Target, the CST complex subunit STN1 from Liliopsida: MDGPSNRNVSTKLLCRHLLTLIVQCTRHPPIFFHPTNNKRRILRVEILGTVVSRERKPSFLKFLLDDGTGVIPCVIWLNQNSLHWKFARIQPSDLKLMAEMAMEDEETTVVGSVVRVRGQVCMYRDEIQIKVRDVMEERDPNAQTLHWVDCVRLAQT

Starting design, a 92-residue minibinder: MSEEIKSILATLKILKKRVEKRLENAKKKGDKELTEALESMINFLEAFIELVETTDDERAVTVAYEIMYDAFREELKAAGVSEEEIEELLRV

The predicted pose of the binder on its target:
Amino acid sequence: MDGPSNRNVSTKLLCRHLLTLIVQCTRHPPIFFHPTNNKRRILRVEILGTVVSRERKPSFLKFLLDDGTGVIPCVIWLNQNSLHWKFARIQPSDLKLMAEMAMEDEETTVVGSVVRVRGQVCMYRDEIQIKVRDVMEERDPNAQTLHWVDCVRLAQT
Amino acid sequence: MSEEIKSILATLKILKKRVEKRLENAKKKGDKELTEALESMINFLEAFIELVETTDDERAVTVAYEIMYDAFREELKAAGVSEEEIEELLRV
Repeated sequence: MDGPSNRNVSTKLLCRHLLTLIVQCTRHPPIFFHPTNNKRRILRVEILGTVVSRERKPSFLKFLLDDGTGVIPCVIWLNQNSLHWKFARIQPSDLKLMAEMAMEDEETTVVGSVVRVRGQVCMYRDEIQIKVRDVMEERDPNAQTLHWVDCVRLAQT
Repeated sequence: MSEEIKSILATLKILKKRVEKRLENAKKKGDKELTEALESMINFLEAFIELVETTDDERAVTVAYEIMYDAFREELKAAGVSEEEIEELLRV
């Protein structure tokens, strides 16, 4: 879980860092640490790269993000807030909003797009993947370079 | 209203009737988990039917239907309904 510092801050990482996380499996769920700065626990991350493949299913949108250092699966769950607590008070506008959010995520994650992904690191069938909280198209050509600088700085400290 | 939207609306009404029938059986058996799942599905279907009747956004209807279908499958599975019965209940 989050430490006493800023719990909502996402850690900027390269895909290579995610692929080489130190994984502590003695607890459930697993705990993740930065591969070269092992005092830093990794929970919420931010990655930046190109969508190189995408699979759409009714309940989720899965895409692969390639930043030149590795490829990471990212999963958006389209029905996270759909049934559990909303059915007692569901309005037509809630259903429209749910559909609009799903369509927006689908438009953003077109293959070939450069996107910034924030989410939580998890393990699925022994593979690292990101449970996406939000995804945004990145149009600034300088953003990838700045992201890489930030990721390298963190790795060296 | 387009023919596709009329078809979806008819399908939703059919689904609602099927779920209501299954709800009566679940109540007779005292199956609380299935009863709660089916009641939730009916509330969702009622809101969805109203959405279809009031919106002109056909893409939003299609997307909401796909999400609904998968959510209903998961809810029924969690309540112990077999895959075969789920497929029969949700067949269009």

The binder meets the site mainly with its second and third helices. From helix 2, Phe44, Ala47, Phe48, Glu50 and Leu51 cover a largely nonpolar patch around the target's Ile90, Pro92 and Leu95. From helix 3, Arg59, Val63 and Ile67 lie along the target helix bearing Met98, Ala99 and Met103, while Asp70 rests on the loop at Pro58 and Ser59. Binder Arg59 and Glu66 form salt bridges with target Glu107 and Arg56, respectively.

Every structure and binding outcome here is computed, and none has been measured.

## Mutant 1: Val63→Ile

For Val63→Ile, the predicted binding verdict is neutral, and the starting design remains the running best. Valine on helix 3 lies against the target's Ala99 and Met103, and isoleucine's extra carbon also reaches Ala102. Elsewhere, binder Phe44, Ala71 and Phe72 pick up target Trp85, while Ile67 loses target Asn79. There seems to be room for a slightly larger aliphatic side chain, but little reward.

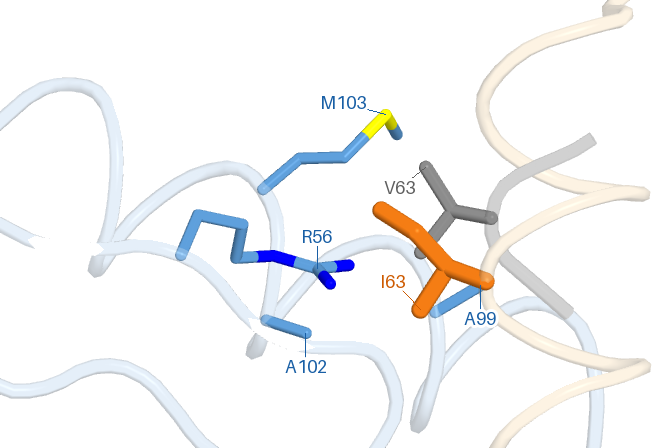
Val63→Ile near target Arg56, Ala99, Ala102 and Met103, with the old side chain gray, the new one orange and target residues blue. Dashes in these pictures mark polar contacts in a single prediction; the description keeps to bonds found in a majority of the models.

## Mutant 2: Arg59→Glu, Val63→Tyr, Asp70→Gln

Predicted affinity after Arg59→Glu, Val63→Tyr and Asp70→Gln falls far below that of the running best. No reliable bound arrangement emerges. Glu59 would put an acid where arginine paired with target Glu107, tyrosine may crowd Ala99 and Met103, and glutamine lengthens the side chain facing Pro58 and Ser59. Any of these helix 3 mutations could be responsible.

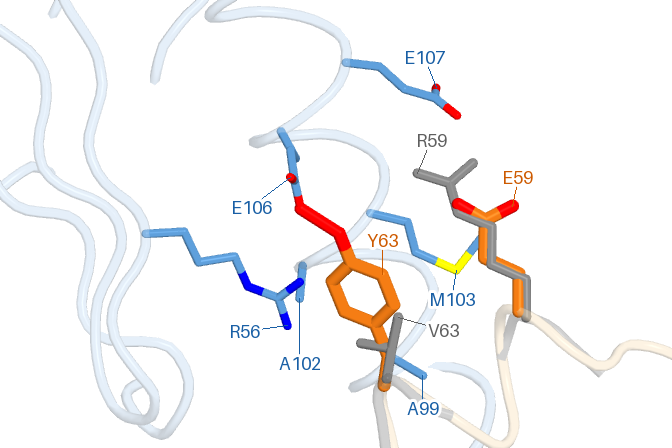
Val63→Tyr and Arg59→Glu with target Arg56, Ala99, Ala102, Met103, Glu106 and Glu107.

## Mutant 3: Arg59→Trp

With Arg59→Trp alone, the computed call is much weaker binding. Arginine lays its flexible stem on the target's Met103 and offers its charge to Glu107, whereas the tryptophan mutant has no convincing placement. A rigid, neutral ring is probably a poor substitute beside this acidic end of the target helix.

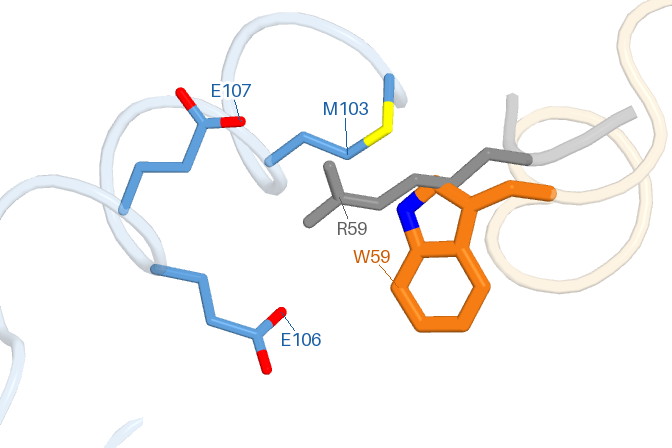
Arg59→Trp, laid onto the earlier design's pose, with target Met103, Glu106 and Glu107.

## Mutant 4: Leu51→Glu, Thr55→Gln, Ala64→Leu

Leu51→Glu, Thr55→Gln and Ala64→Leu together are expected to lower affinity, and the pose becomes uncertain. Glu51 brings a charge to where leucine sat against the target's Pro92 and Lys96. Loop residue Thr55 only grazed Lys96, and Ala64 only grazed Leu95, Met98 and Ala99. Lost nonpolar packing at 51 and crowding at 64 are both plausible, but cannot be separated here.

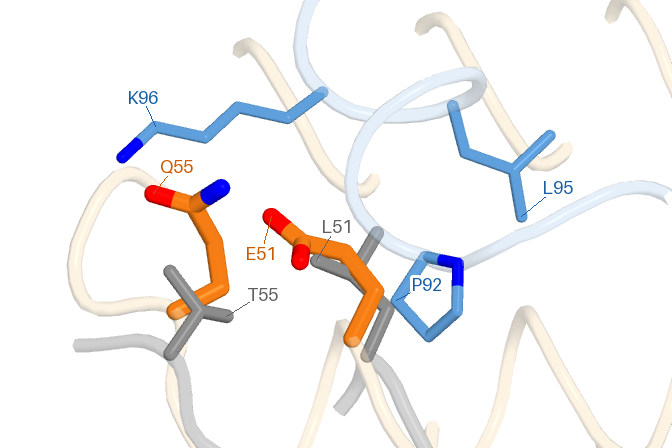
Leu51→Glu and Thr55→Gln with target Pro92, Leu95 and Lys96.

## Mutant 5: Leu51→Ser

There is reason to expect that Leu51→Ser makes binding far weaker. This mutation isolates the helix 2 position, and the binder no longer settles clearly on the target. Serine is short and polar, so it presumably cannot replace leucine's cover over the target's Pro92 and Lys96.

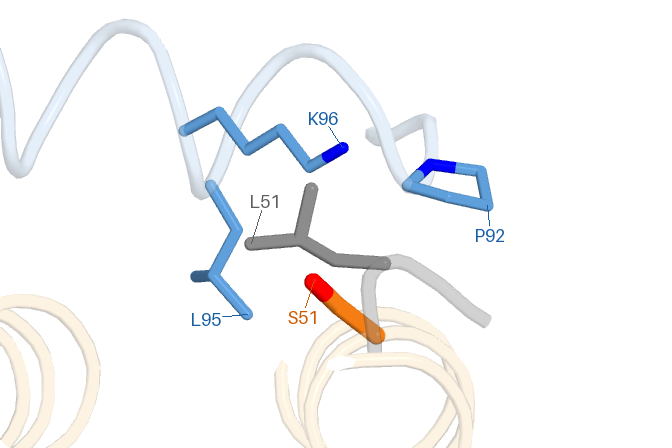
Leu51→Ser with target Pro92, Leu95 and Lys96.

## Mutant 6: Asp57→Glu

Looking at Asp57→Glu, the predicted verdict is unfavorable. Aspartate, in the loop between the binding helices, sits near the like charge of target Glu100. Glutamate remains near it but also forms a salt bridge with Lys96. Binder Ser40 and Phe44 gain target Trp85, Asn43 hydrogen-bonds to Arg89, and Ile67 loses Asn79. These mostly attractive changes do not explain the decline.

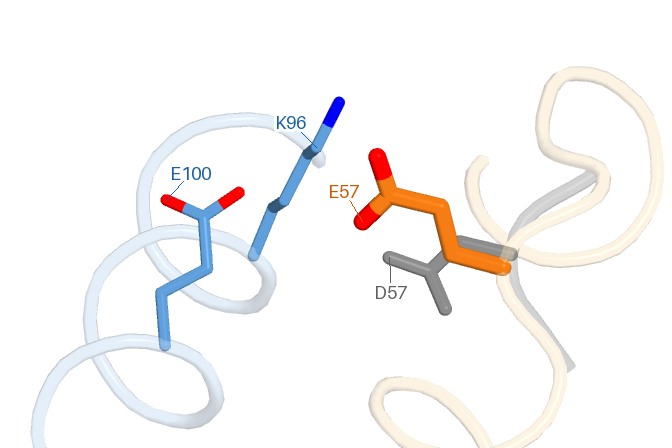
Asp57→Glu with target Lys96 and Glu100.

## Mutant 7: Ala37→Leu

Modelled affinity increases with Ala37→Leu, and this mutant becomes the running best. Alanine on helix 2 has no consistent contact with the target, but leucine reaches Trp85. Binder Ser40 and Met41 also close on that ring, and Ser40 hydrogen-bonds to the backbone of target Lys86. The likely benefit is that leucine helps bury the broad indole surface and draws this stretch of helix into the interface.

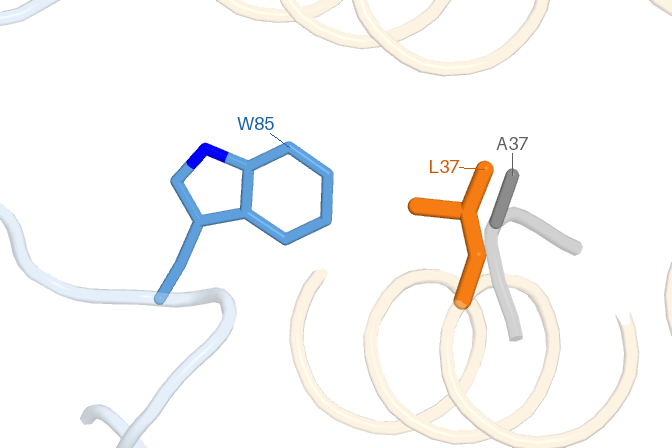
Ala37→Leu with target Trp85.

## Mutant 8: Ala47→Glu, Asp70→Tyr, Phe72→Leu

The prediction for Ala47→Glu, Asp70→Tyr and Phe72→Leu is binding greatly weakened relative to the running best. No dependable pose is found. Ala47 fitted closely against the target's Ile90, Gln91 and Pro92, where a long, charged glutamate may lack room. Tyrosine adds bulk beside target Ser59, and Leu72 removes an aromatic partner of Trp85. The individual costs are unknown.

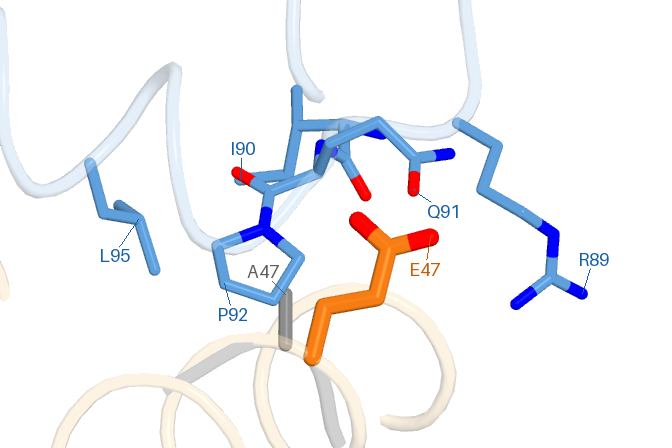
Ala47→Glu, laid onto the earlier design's pose, with target Arg89, Ile90, Gln91, Pro92 and Leu95.

## Mutant 9: Ala71→Met

Ala71→Met is expected to raise affinity, and it joins Leu37 in the running best. Alanine on helix 3 already touches target Trp85, and methionine keeps that contact while extending to Asn79. Its flexible, unbranched chain probably fills space beside the indole, which the binder now approaches from both helices.

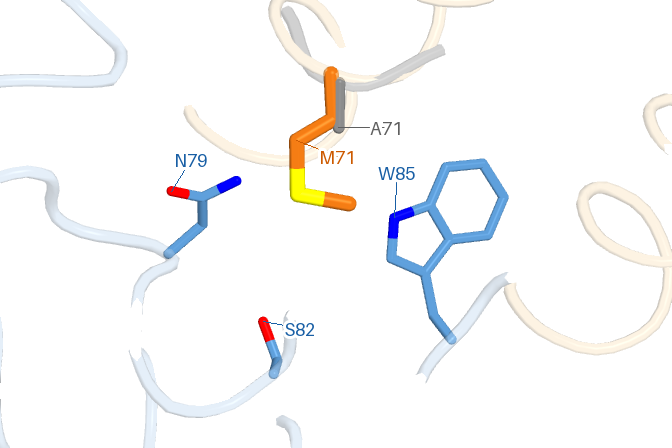
Ala71→Met with target Asn79, Ser82 and Trp85.

## Mutant 10: Leu51→Ile

We can expect Leu51→Ile to make binding much weaker. In the running best, leucine contacts the target's Pro92, Leu95 and Lys96, but with isoleucine the complex is poorly defined. The two are equally large and similarly hydrophobic, so shape is the likely issue: isoleucine branches next to the backbone, and leucine farther out. Taken with serine, this suggests the position needs both nonpolar bulk and the appropriate geometry.

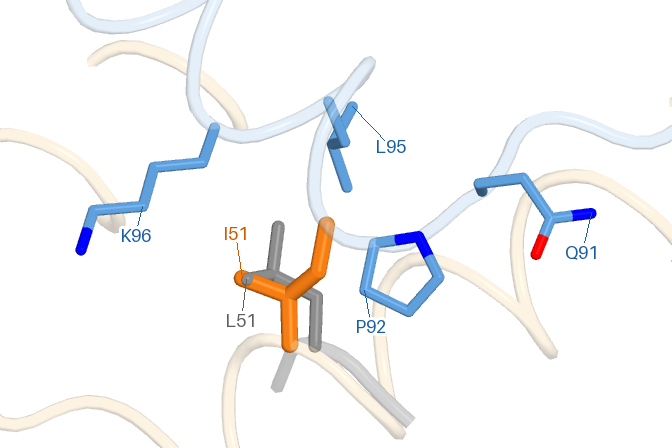
Leu51→Ile with target Gln91, Pro92, Leu95 and Lys96.

## Mutant 11: Ala64→Lys

For Ala64→Lys, the computed verdict is strongly unfavorable. Alanine on helix 3 just brushes the target's Met98 and Ala99, and lysine leaves the binder without a credible docking position. A long, charged side chain probably fits badly in this nonpolar space. Light contact evidently need not mean spare room.

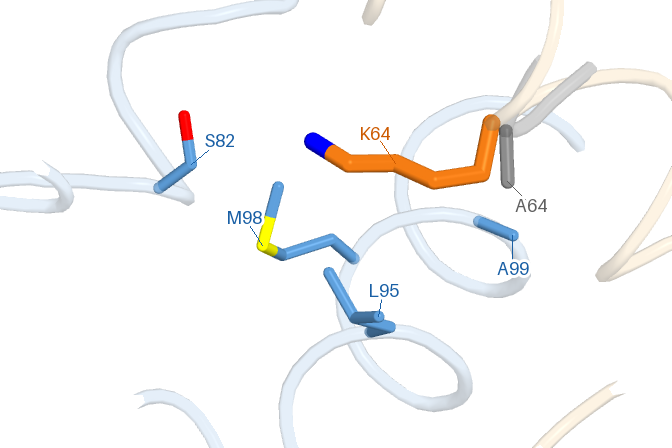
Ala64→Lys with target Ser82, Leu95, Met98 and Ala99.

## Mutant 12: Leu51→Gln, Asp57→Leu, Ala64→Tyr

Following Leu51→Gln, Asp57→Leu and Ala64→Tyr, predicted affinity drops steeply against the running best. The binder's placement is unresolved. Glutamine puts a polar amide into leucine's seat on target Pro92, Leu95 and Lys96, and tyrosine adds a ring beside Met98 and Ala99. Both positions have proved sensitive alone, so we learn little about Asp57, which was only skimming target Met103.

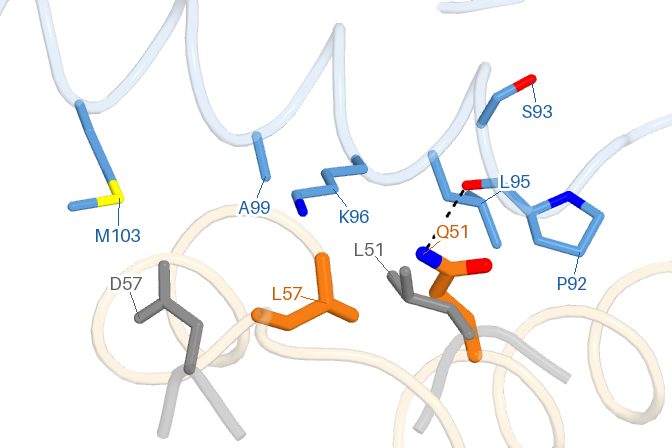
Leu51→Gln and Asp57→Leu with target Pro92, Ser93, Leu95, Lys96, Ala99 and Met103.

## Mutant 13: Glu75→Leu

The computed call on Glu75→Leu is weakened binding. Glutamate on helix 3 lies against the target's Trp85 and Lys86 and pairs with the lysine's charge. Leucine keeps only Trp85. Binder Leu37 and Met41 also lose that ring, Glu46 loses its salt bridge to target Arg89, and Asp57 comes near Glu100. The acid may help hold this whole edge in register, which extra hydrophobicity cannot do.

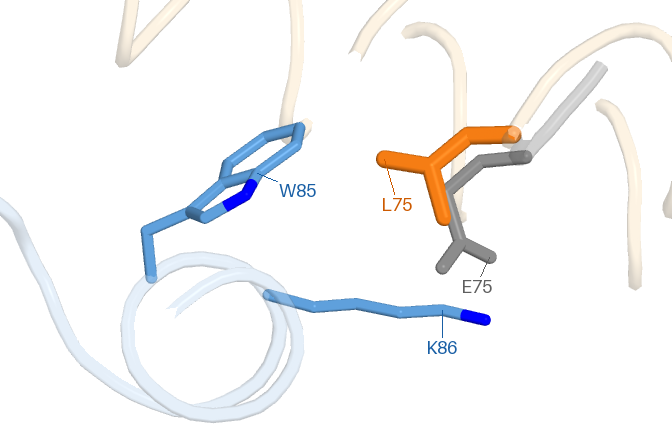
Glu75→Leu with target Trp85 and Lys86.

## Mutant 14: Phe44→Tyr, Ala47→Ser, Tyr69→Gly

Phe44→Tyr, Ala47→Ser and Tyr69→Gly are together expected to raise affinity, and all three pass into the running best. Tyr44 keeps phenylalanine's contacts with target Trp85, Ile90 and Leu95. Ser47 stays against Ile90 and Pro92, gives up Gln91, and adds a hydrogen bond to the Ile90 backbone. Position 69 has no lasting target contact either way, and binder Asp57 sits near Glu100. The serine's bond is an attractive explanation, but no mutant isolates it.

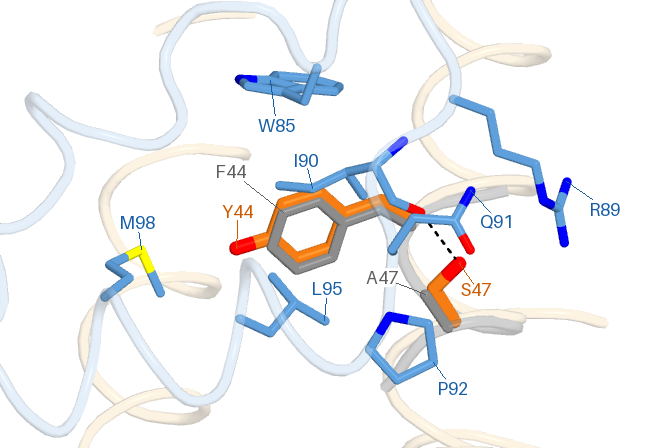
Ala47→Ser and Phe44→Tyr with target Trp85, Arg89, Ile90, Gln91, Pro92, Leu95 and Met98.

## Mutant 15: Asn43→Arg, Tyr44→Phe, Val63→Ile

There are grounds to predict that Asn43→Arg, Tyr44→Phe and Val63→Ile make binding weaker. Asn43 on helix 2 hydrogen-bonds to target Arg89, whereas arginine merely grazes Lys86, and the salt bridge from binder Glu46 to Arg89 disappears too. Phe44 and Ile63 keep their predecessors' partners. I suspect the positive charge introduced beside a basic loop, although the missing tyrosine hydroxyl could also matter.

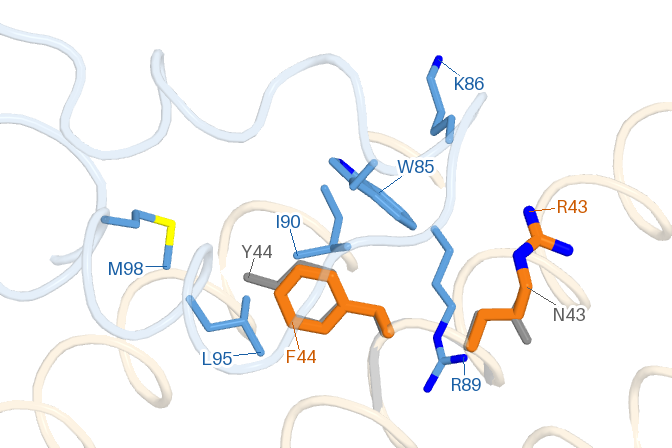
Tyr44→Phe and Asn43→Arg with target Trp85, Lys86, Arg89, Ile90, Leu95 and Met98.

## Mutant 16: Leu51→Thr, Glu66→Tyr, Met71→Phe

Looking at Leu51→Thr, Glu66→Tyr and Met71→Phe, the predicted verdict is heavily unfavorable. No well-supported complex forms. Threonine is small and polar like serine and branched like isoleucine, so it may suit the target's Pro92 patch as poorly as they do. Tyr66 also removes the acid paired with target Arg56, and Phe71 sets a rigid ring where methionine met Asn79 and Trp85. The blame cannot be apportioned.

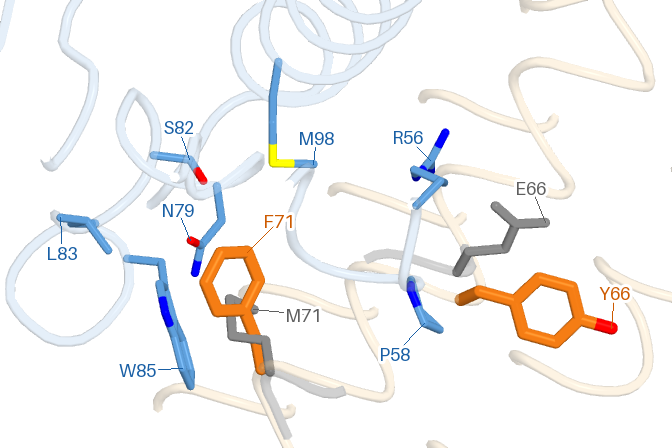
Met71→Phe and Glu66→Tyr, laid onto the earlier design's pose, with target Arg56, Pro58, Asn79, Ser82, Leu83, Trp85 and Met98.

## Mutant 17: Tyr44→Trp, Ser47→Gly, Phe72→Pro

Computed affinity decreases sharply after Tyr44→Trp, Ser47→Gly and Phe72→Pro. Trp44 still meets the target's Trp85, Ile90 and Leu95, but Gly47 loses the backbone hydrogen bond and makes only glancing contact, and Pro72 scarcely reaches Trp85. Binder Leu51 loses Lys96, and Asp70 loses Pro58 and a hydrogen bond to Ser59. Glycine and proline both tend to destabilize helices, which could explain such widespread loosening, though the larger ring at 44 may contribute.

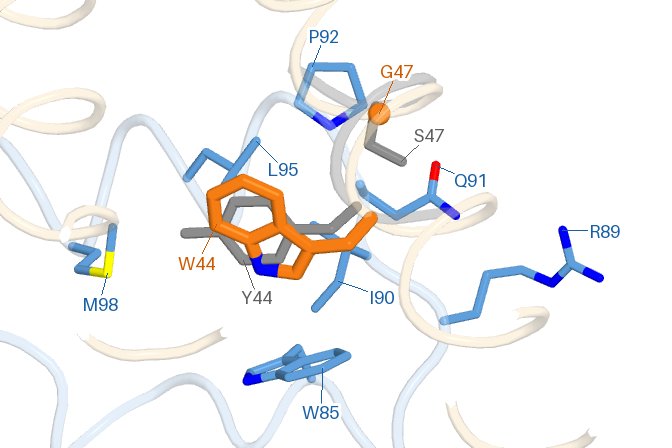
Tyr44→Trp and Ser47→Gly with target Trp85, Arg89, Ile90, Gln91, Pro92, Leu95 and Met98.

## Mutant 18: Asp70→Gly

For Asp70→Gly, binding is predicted to be about unchanged, and the running best stands. Aspartate rests on target Pro58 and Ser59 and hydrogen-bonds to the serine's side chain and backbone, while glycine hardly touches either residue. Binder Glu66 gains Pro58 and Asp57 gains Lys96, but Leu51 loses Leu95 and Lys96. The hydrogen bonds may be worth little at this edge, where water can replace them, or the rearrangement may compensate.

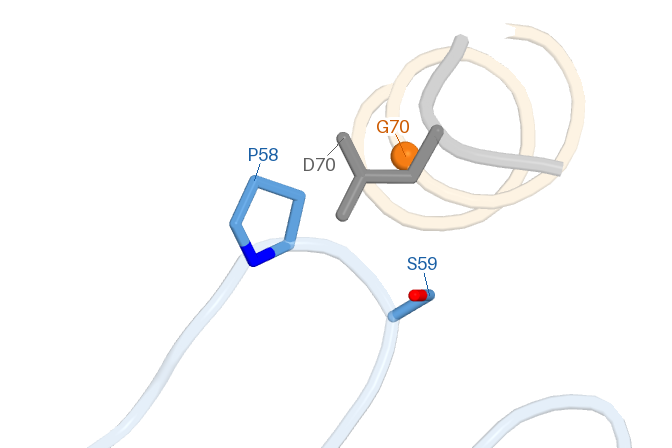
Asp70→Gly with target Pro58 and Ser59.

## The final design

The overall best is mutant 14, carrying Ala37→Leu, Phe44→Tyr, Ala47→Ser, Tyr69→Gly and Ala71→Met. It is predicted to bind far better than the starting design, with a confidently modelled interface.

Final sequence: MSEEIKSILATLKILKKRVEKRLENAKKKGDKELTELLESMINYLESFIELVETTDDERAVTVAYEIMGDMFREELKAAGVSEEEIEELLRV

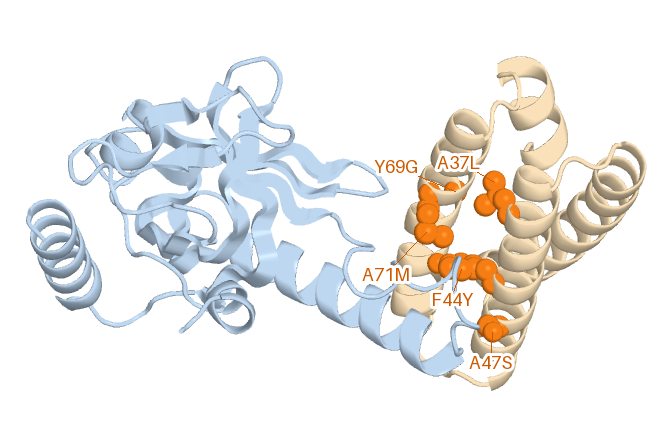
The whole final complex, with the target pale blue, the binder pale orange and side chains that differ from the start as orange spheres.

## What this target wants

The predictions favor a binder that surrounds target Trp85 with nonpolar side chains. Leu37 and Met71 each help on their own, alongside Met41, Phe72 and an aromatic residue at 44. Over target Ile90, Pro92 and Leu95, they favor Phe48, a small residue at 47 and specifically leucine at 51. Serine at 47 can also bond to the target backbone, though its benefit is seen only in combination.

Along the target's Met98 to Met103 stretch, the favored binder has Ile67, alanine at 64, valine or isoleucine at 63, and arginine at 59, although that arginine's salt bridge is absent from the final model. At the edges, it complements the target's basic residues: Glu75 for Lys86, Asn43 and Glu46 for Arg89, and Glu66 for Arg56. Asp70 appears dispensable.

The predictions argue against polar or beta-branched residues at 51, long or bulky ones at 64, tryptophan at 59, glutamate at 57 and trading the acid at 75 for a hydrophobe. More tentatively, they disfavor positive charge at 43 and proline within helix 3.